Tuning a minibinder against a mycobacterial DUF222 protein

The starting design is a 64-residue minibinder whose two helices, joined by a short loop, lie along a helical surface of a DUF222 domain-containing protein from Mycobacteriaceae. All structures and outcomes here are computed, with each mutation's effect judged from how a prediction rates the interface and never measured.

Target: MRDKVVHHEMETLREREQLCVLSPVALEIHLRSVERSARSQWPAFVPDSTLDALAPGHLTTMAALELSLAGLWHRAKDGYVVSDLVLVEQLAASPLRRAAHRWATRCASMLVRAWRAVNRDNFVPL

Starting design: MSRRERRRRALRRFFRAARGFLEARRRFEKVLESGAGDDEEILRLMEETMEFFREFVRALEELA

This is the structural model for those sequences.
Amino acid sequence: MRDKVVHHEMETLREREQLCVLSPVALEIHLRSVERSARSQWPAFVPDSTLDALAPGHLTTMAALELSLAGLWHRAKDGYVVSDLVLVEQLAASPLRRAAHRWATRCASMLVRAWRAVNRDNFVPL
Amino acid sequence: MSRRERRRRALRRFFRAARGFLEARRRFEKVLESGAGDDEEILRLMEETMEFFREFVRALEELA
């Protein structure tokens, strides 16, 4: 019975987690691509050639698919468009904003991974 | 205090700290997206968010 309260809190946290979880590879490709595109001629656009330079082709293909399914990227001719254009424009304007965004996103990813680990360890099917 | 009760308290602290971090991060991201705030405000919000993250890390260590 006492574990019922903990179970409920973990279920609530799991629901939030489903809204914003990326694999570590997809997260890092996203962060690198966003920062590079913010400094480019066309902010928010990630050409296929940029992706080919960032990582092996099968990793970038899998990451781009994951990011597109999450609604973070949209396929366009010869590349991808990052959905949050306003954010990218703010990142283009300031190195501090890029560092802040990078830091906050990595911390959130670490928190989500720890959250999943705690949830898995404390909710064993028996 | 029993081992089971100590663990339950640590779990509550863990999820409270995690919630606090996520809420602080959401506020911070809104400022980033809006273009509101100067560099000093961005730094202050980062420090606030960092404080919650430190609490989260401490709670995680207590569970270990």

The binder's first helix runs from Arg7, hydrogen-bonded to target Asn122, past Phe14, Phe15, Phe21 and Phe28 to Glu33, near target Asp84. The loop backbone hydrogen-bonds to target Arg97, and the second helix returns along target Leu96, Trp103, Met110 and Val118. Every mutation is in the binder, and each design is built on and compared with the reference, the best design so far.

Design 1. What does Arg19Ala do to the starting design? Result: It is expected to reduce affinity, so the reference stays. Arg19 only grazes target Glu9, yet the alanine variant cannot be placed with confidence. Losing a positive charge near that acid may matter, but so light a contact explains little.

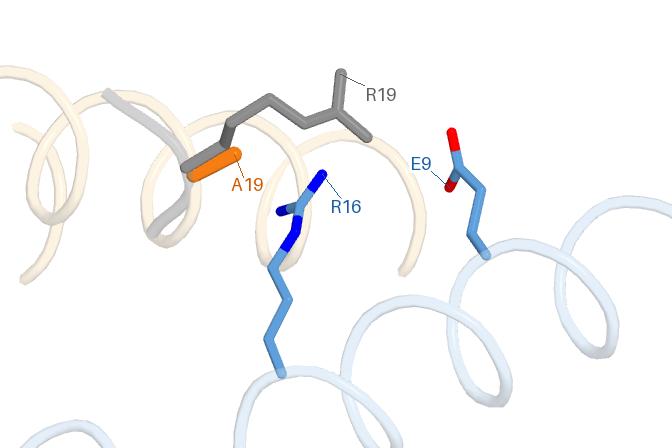
Arg19Ala overlaid on the reference pose near target Glu9 and Arg16, with the old side chain gray, the new one orange and target residues blue. Only one of the repeated predictions is pictured each time, with dashes for its possible hydrogen bonds; the discussion ignores those that don't recur across predictions.

Design 2. How does Phe14Leu + Phe21Asp fare? Result: The pair is expected to reduce affinity and is dropped. Phe14 covers target Ala114, Trp115 and Val118, while Phe21 covers target Cys107, Ala108 and Leu111. No reliable pose emerges. Burying aspartate on a nonpolar surface is plausibly costly, though the smaller leucine may contribute.

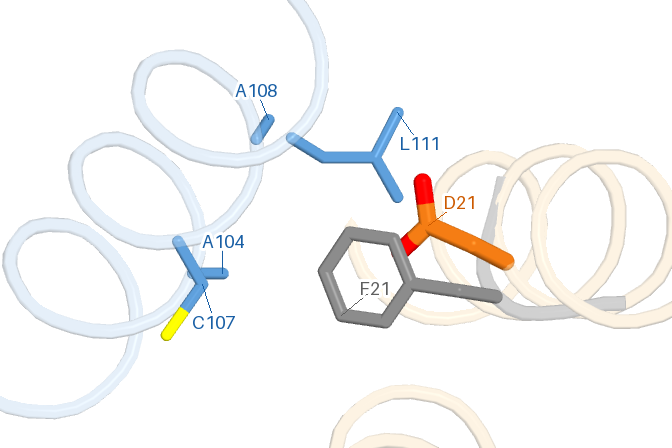
Phe21Asp overlaid on the reference pose beside target Cys107, Ala108 and Leu111.

Design 3. What follows from Met46Phe, in the second helix? Result: This mutation is expected to enhance affinity and enters the reference. Both side chains touch target Ala100 and Trp103, but a rigid ring probably fits against tryptophan better than flexible methionine does. Nearby, binder Met50 shifts from target Trp103 to Cys107, and binder Phe28 gains target His101.

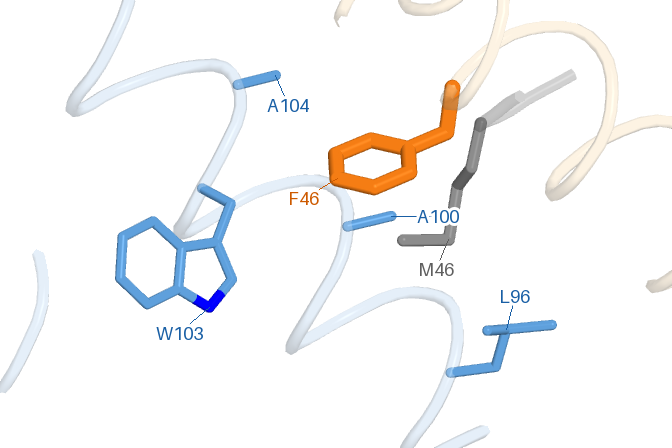
Met46Phe with target Ala100, Trp103 and Ala104.

Design 4. What is the effect of Phe15Asn? Result: It is expected to reduce affinity sharply and is rejected. Phe15 nestles among target Val6, Trp115 and Phe123, whereas the asparagine variant has no dependable placement. A small polar amide probably cannot replace a ring in such hydrophobic surroundings.

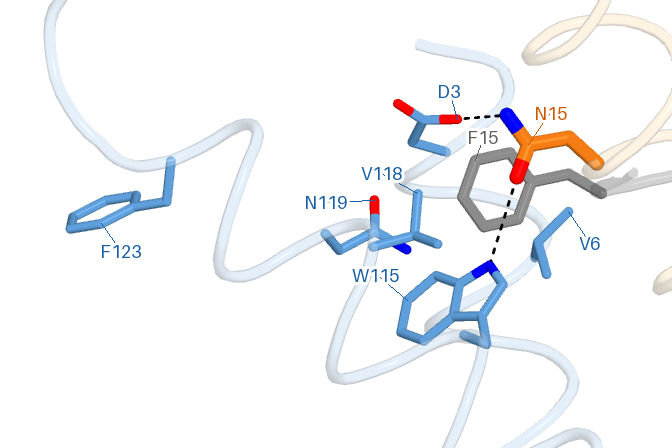
Phe15Asn with target Val6, Trp115 and Phe123.

Design 5. How does Arg25His + Leu60Ala compare? Result: Together they are expected to enhance affinity, and both are kept. Arg25 forms a salt bridge with target Glu17 and touches Ala108. His25 gives up the bridge, hydrogen-bonds to target Arg16 and Thr105, and rests against Ala104 and Ala108. Ala60 lacks leucine's contact with target Ala114. A compact polar ring may suit this site, but neither mutation is tested alone.

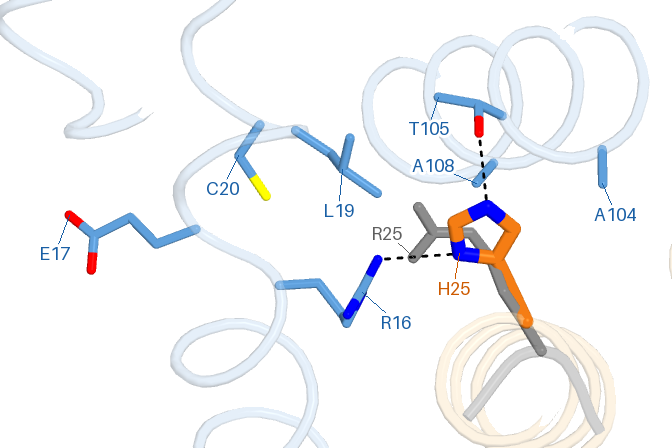
Arg25His with target Arg16, Glu17, Ala104, Thr105 and Ala108.

Design 6. What happens with Ala18Met? Result: The design is expected to reduce affinity greatly, and alanine stays. Ala18 sits against target Leu111 and Trp115, and with methionine the binding position becomes uncertain. Both side chains are nonpolar, so lack of room is the likely cause.

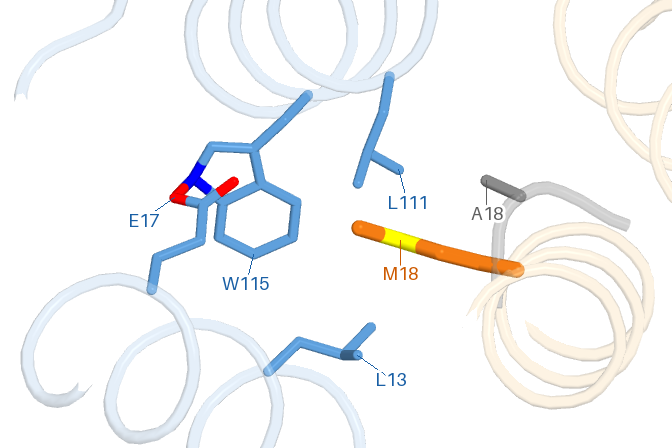
Ala18Met with target Leu111 and Trp115.

Design 7. Where does Leu11Gln + Phe14Asp lead? Result: The combination is expected to reduce affinity steeply and is set aside. Leu11 meets target Asn122, and Phe14 lies over target Ala114, Trp115 and Val118. With polar replacements, no trustworthy complex is predicted. Charge on the hydrophobic patch is a likely problem, although the two effects cannot be separated.

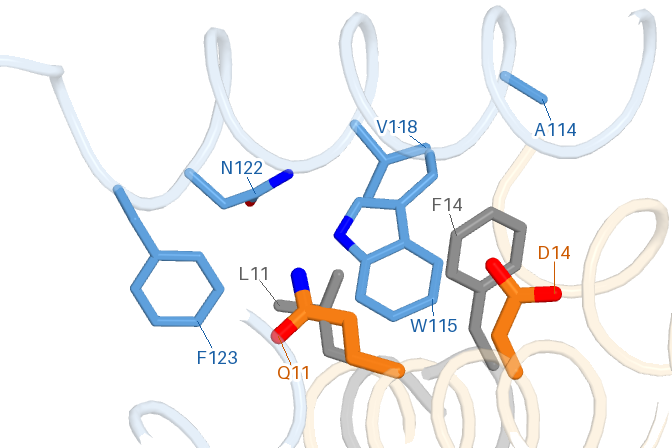
Leu11Gln + Phe14Asp overlaid on the reference pose near target Trp115, Val118 and Asn122.

Design 8. What does Glu33Asp change? Result: Though conservative, it is expected to reduce affinity substantially and is discarded. Glu33 touches target Val86 and Leu87 while lying close to the like-charged Asp84. The variant lacks a convincing pose. Aspartate presumably keeps the repulsion while offering less chain for nonpolar contact.

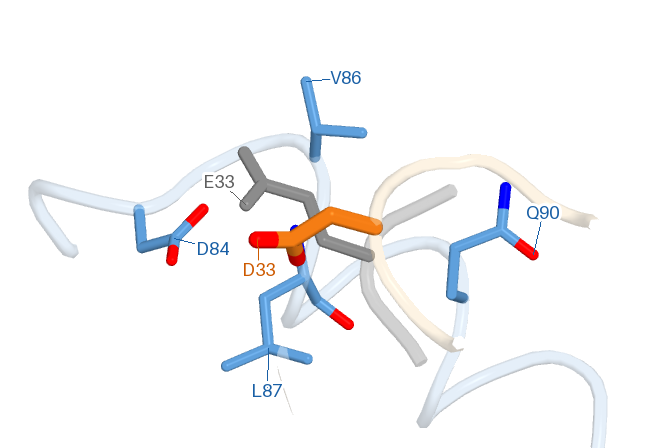
Glu33Asp overlaid on the reference pose near target Asp84, Val86 and Leu87.

Design 9. How does Arg7Phe + Phe46Ala perform? Result: These mutations are expected to reduce affinity severely, leaving the reference unchanged. Phenylalanine cannot supply Arg7's hydrogen bond to target Asn122, and alanine removes the ring lying against target Ala100 and Trp103. Either loss could explain why the binder is no longer placed reliably.

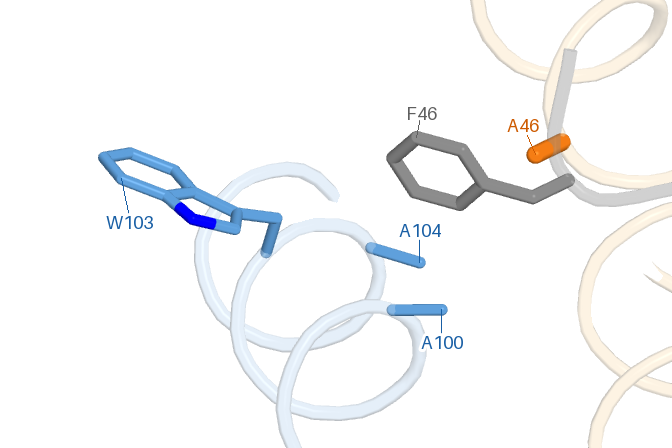
Phe46Ala overlaid on the reference pose beside target Ala100 and Trp103.

Design 10. What about Glu33Arg? Result: It is expected to enhance affinity, giving a new reference. Arginine keeps the contacts with target Val86 and Leu87 and replaces the like-charge pairing at Asp84 with a salt bridge. Read alongside Glu33Asp, this suggests that the site favors a long, positive side chain.

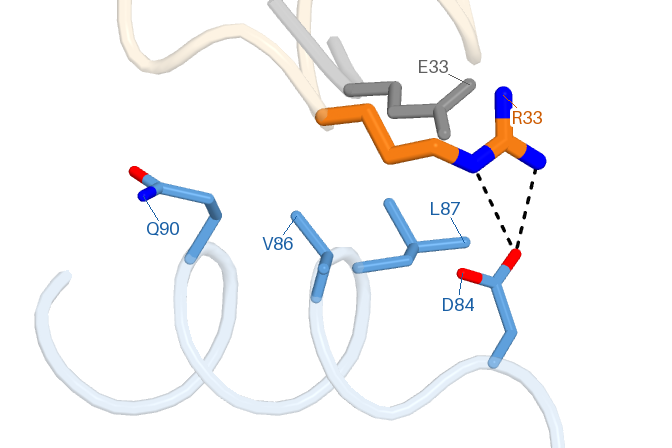
Glu33Arg with target Asp84, Val86 and Leu87.

Design 11. What comes of Leu22Ile + Phe46Leu? Result: The pair is expected to reduce affinity and is not adopted. Leu22 touches target Leu111, Val112 and Trp115, whereas Ile22 meets target Glu9, Thr12 and Leu13. Leu46 retains target Ala100 but loses Trp103. Both replacements remain hydrophobic, so shape probably matters, at one position or both.

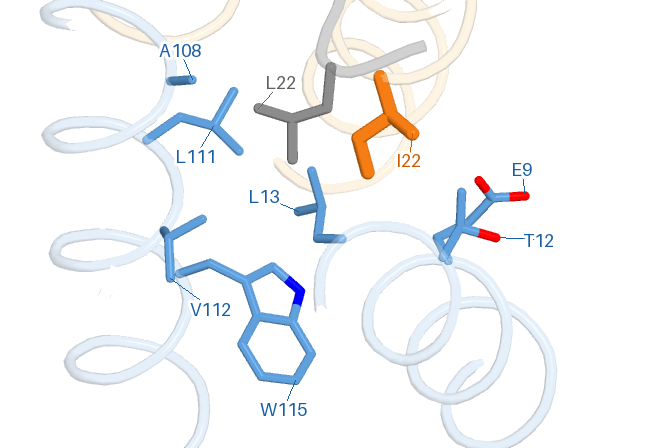
Leu22Ile with target Glu9, Thr12, Leu13, Leu111, Val112 and Trp115.

Design 12. How does the loop respond to Gly37Tyr? Result: Tyrosine is expected to reduce affinity markedly, so glycine remains. The Gly37 backbone hydrogen-bonds to target Arg97, and the variant finds no well-defined pose. Glycine permits backbone angles that other residues resist, and this turn may need them.

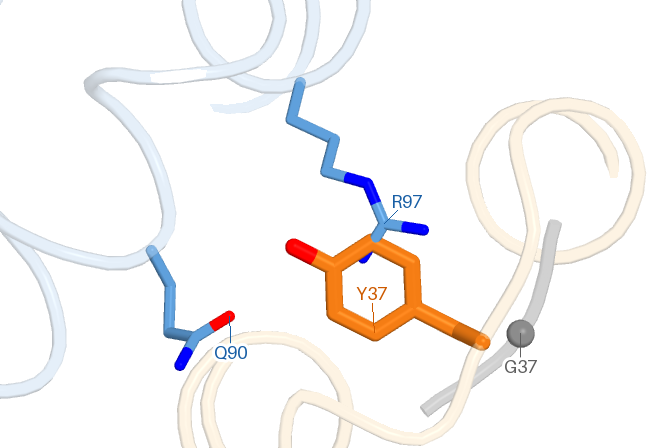
Gly37Tyr overlaid on the reference pose near target Gln90 and Arg97.

Design 13. What does Asp39Val bring? Result: It is expected to reduce affinity strongly and is left behind. Both residues touch target Leu96, while binder Ile42 trades target Arg97 for Leu96. These shifts hardly explain so large an effect. Aspartate may help by stabilizing the start of its helix or offsetting the charge of target Arg97.

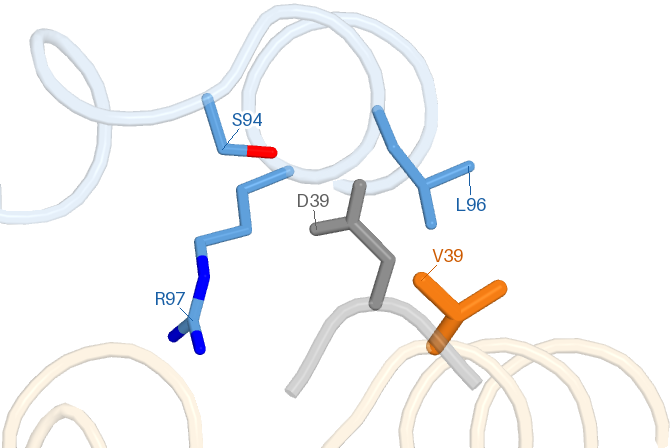
Asp39Val with target Ser94, Leu96 and Arg97.

Design 14. How does Leu32Tyr + Arg33Asn turn out? Result: This design is expected to reduce affinity by a wide margin, and the reference holds. Leu32 fits among target Leu87, Arg97 and His101, and Arg33 pairs with target Asp84. The variant's placement is unresolved. Tyrosine may crowd its site, and neutral asparagine cannot form the salt bridge.

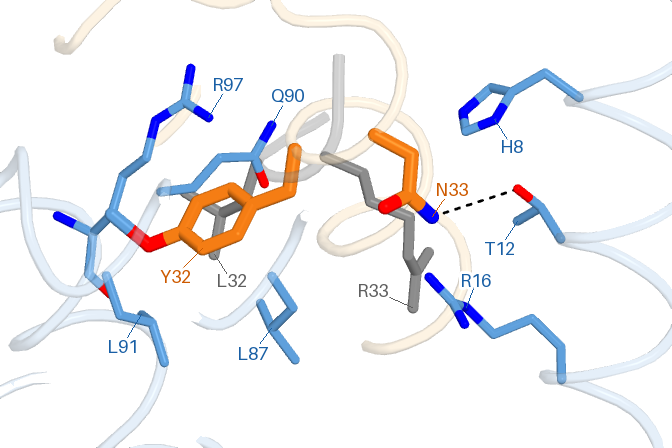
Leu32Tyr + Arg33Asn with target Leu87, Gln90 and Arg97.

Design 15. What is the outcome of Phe21His + Arg33Lys? Result: The two are expected to reduce affinity drastically, and neither is kept. Lys33 preserves the salt bridge to target Asp84 and the Leu87 contact, but loses Val86. His21 keeps target Leu111 while losing Cys107 and Ala108. That points toward the polar ring at 21, without clearing lysine.

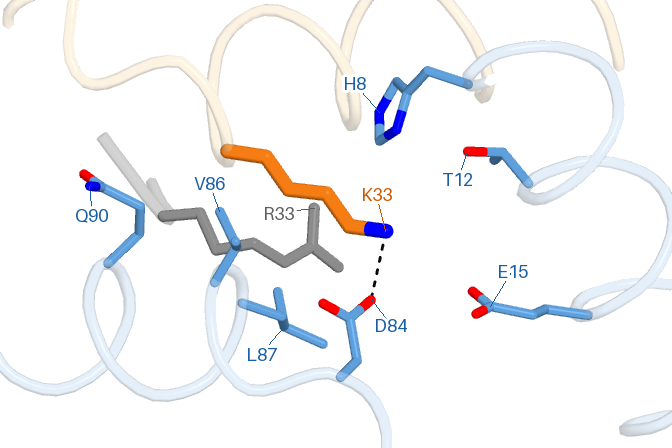
Arg33Lys with target Asp84, Val86 and Leu87.

Design 16. What does Leu22Phe do? Result: It is expected to reduce affinity, so leucine stays. The ring keeps target Leu111 and Val112 but exchanges Trp115 for Arg16. Binder His25 also loses target Thr105 and Ala108, suggesting that the extra bulk disturbs the neighboring fit.

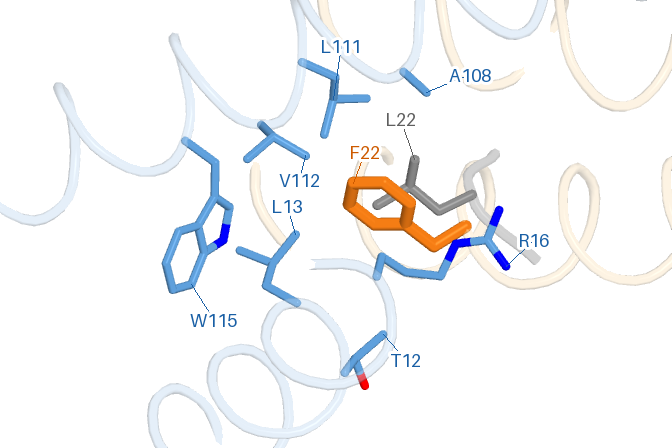
Leu22Phe with target Arg16, Leu111, Val112 and Trp115.

Design 17. And Phe56Leu? Result: This mutation is expected to reduce affinity heavily and is rejected. Phe56 leans on target Leu111, and the leucine variant cannot be positioned with any certainty. That modest contact seems an incomplete explanation; the ring may also brace the binder's helices against each other.

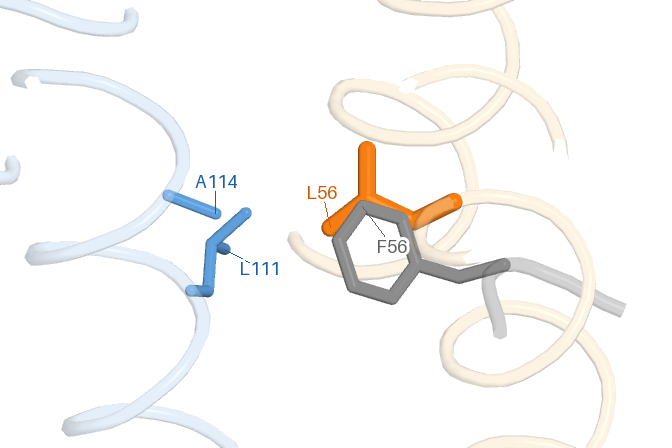
Phe56Leu with target Leu111 and Ala114.

Design 18. What effect does Glu29Met have? Result: Methionine is expected to enhance affinity and joins the reference. Glu29 hydrogen-bonds to target His101. Met29 forfeits that bond but still touches His101 and also reaches target Glu17 and Leu87. Broader packing and less negative charge near Glu17 probably compensate. Elsewhere, binder Asp39 gains a salt bridge to target Arg97, while binder His25 loses target Thr105.

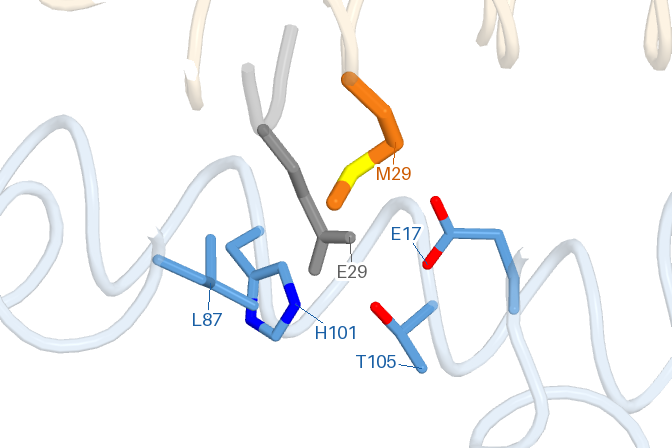
Glu29Met with target Glu17, Leu87 and His101.

Design 19. How does Ile42Val compare? Result: It is expected to reduce affinity and is not carried forward. Ile42 spans target Leu96 and Arg97, whereas valine touches only Arg97. One carbon shorter, it apparently falls short of the leucine.

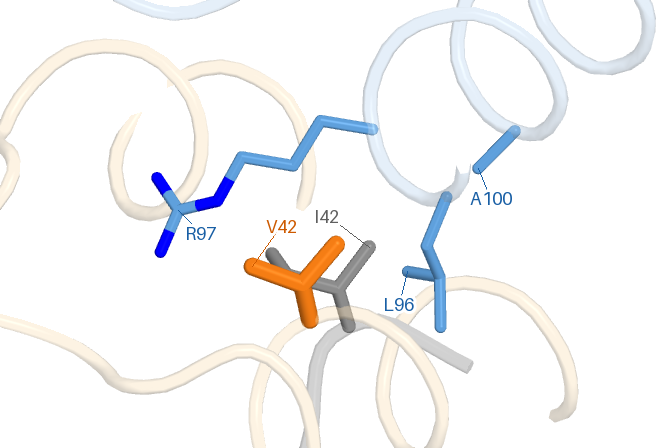
Ile42Val with target Leu96, Arg97 and Ala100.

The best overall is design 18, which carries Arg25His + Glu29Met + Glu33Arg + Met46Phe + Leu60Ala and is expected to enhance affinity greatly over the start. Its interface is predicted with confidence.

Final design: MSRRERRRRALRRFFRAARGFLEAHRRFMKVLRSGAGDDEEILRLFEETMEFFREFVRAAEELA

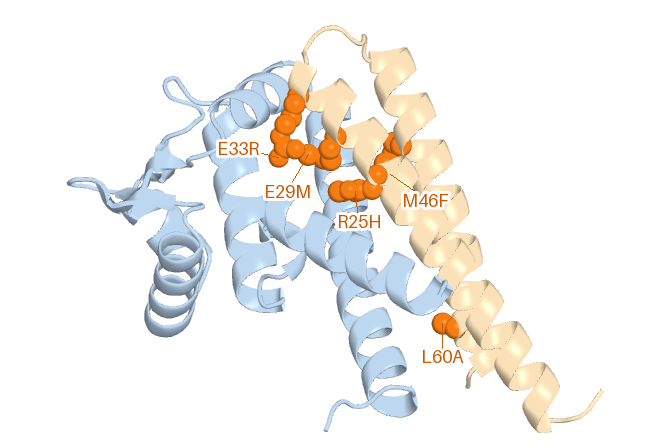
The final complex, with the target pale blue, the binder pale orange and side chains that differ from the start as orange spheres.

The predictions favor a binder that covers the target's hydrophobic stretch from Leu96 to Val118 with well-sized side chains. That means phenylalanine at binder position 46 against target Trp103, at 15 against Trp115 and at 56 against Leu111, and probably at 14 and 21, which change only in paired mutations. They also favor small alanine at binder position 18, leucine at 22 and isoleucine at 42.

Around the loop, the predictions prefer binder Met29 between target Leu87 and His101, Arg33 facing the target acids Glu17 and Asp84, and Gly37 and Asp39 beside target Arg97. Binder Arg19 is worth retaining, and His25 has support only together with Ala60. The changes to avoid are polar groups on the hydrophobic face, negative charge opposite target Asp84, extra bulk at binder positions 18, 22 and 37, and trimming the side chains that reach target Leu96, Trp103 and Leu111.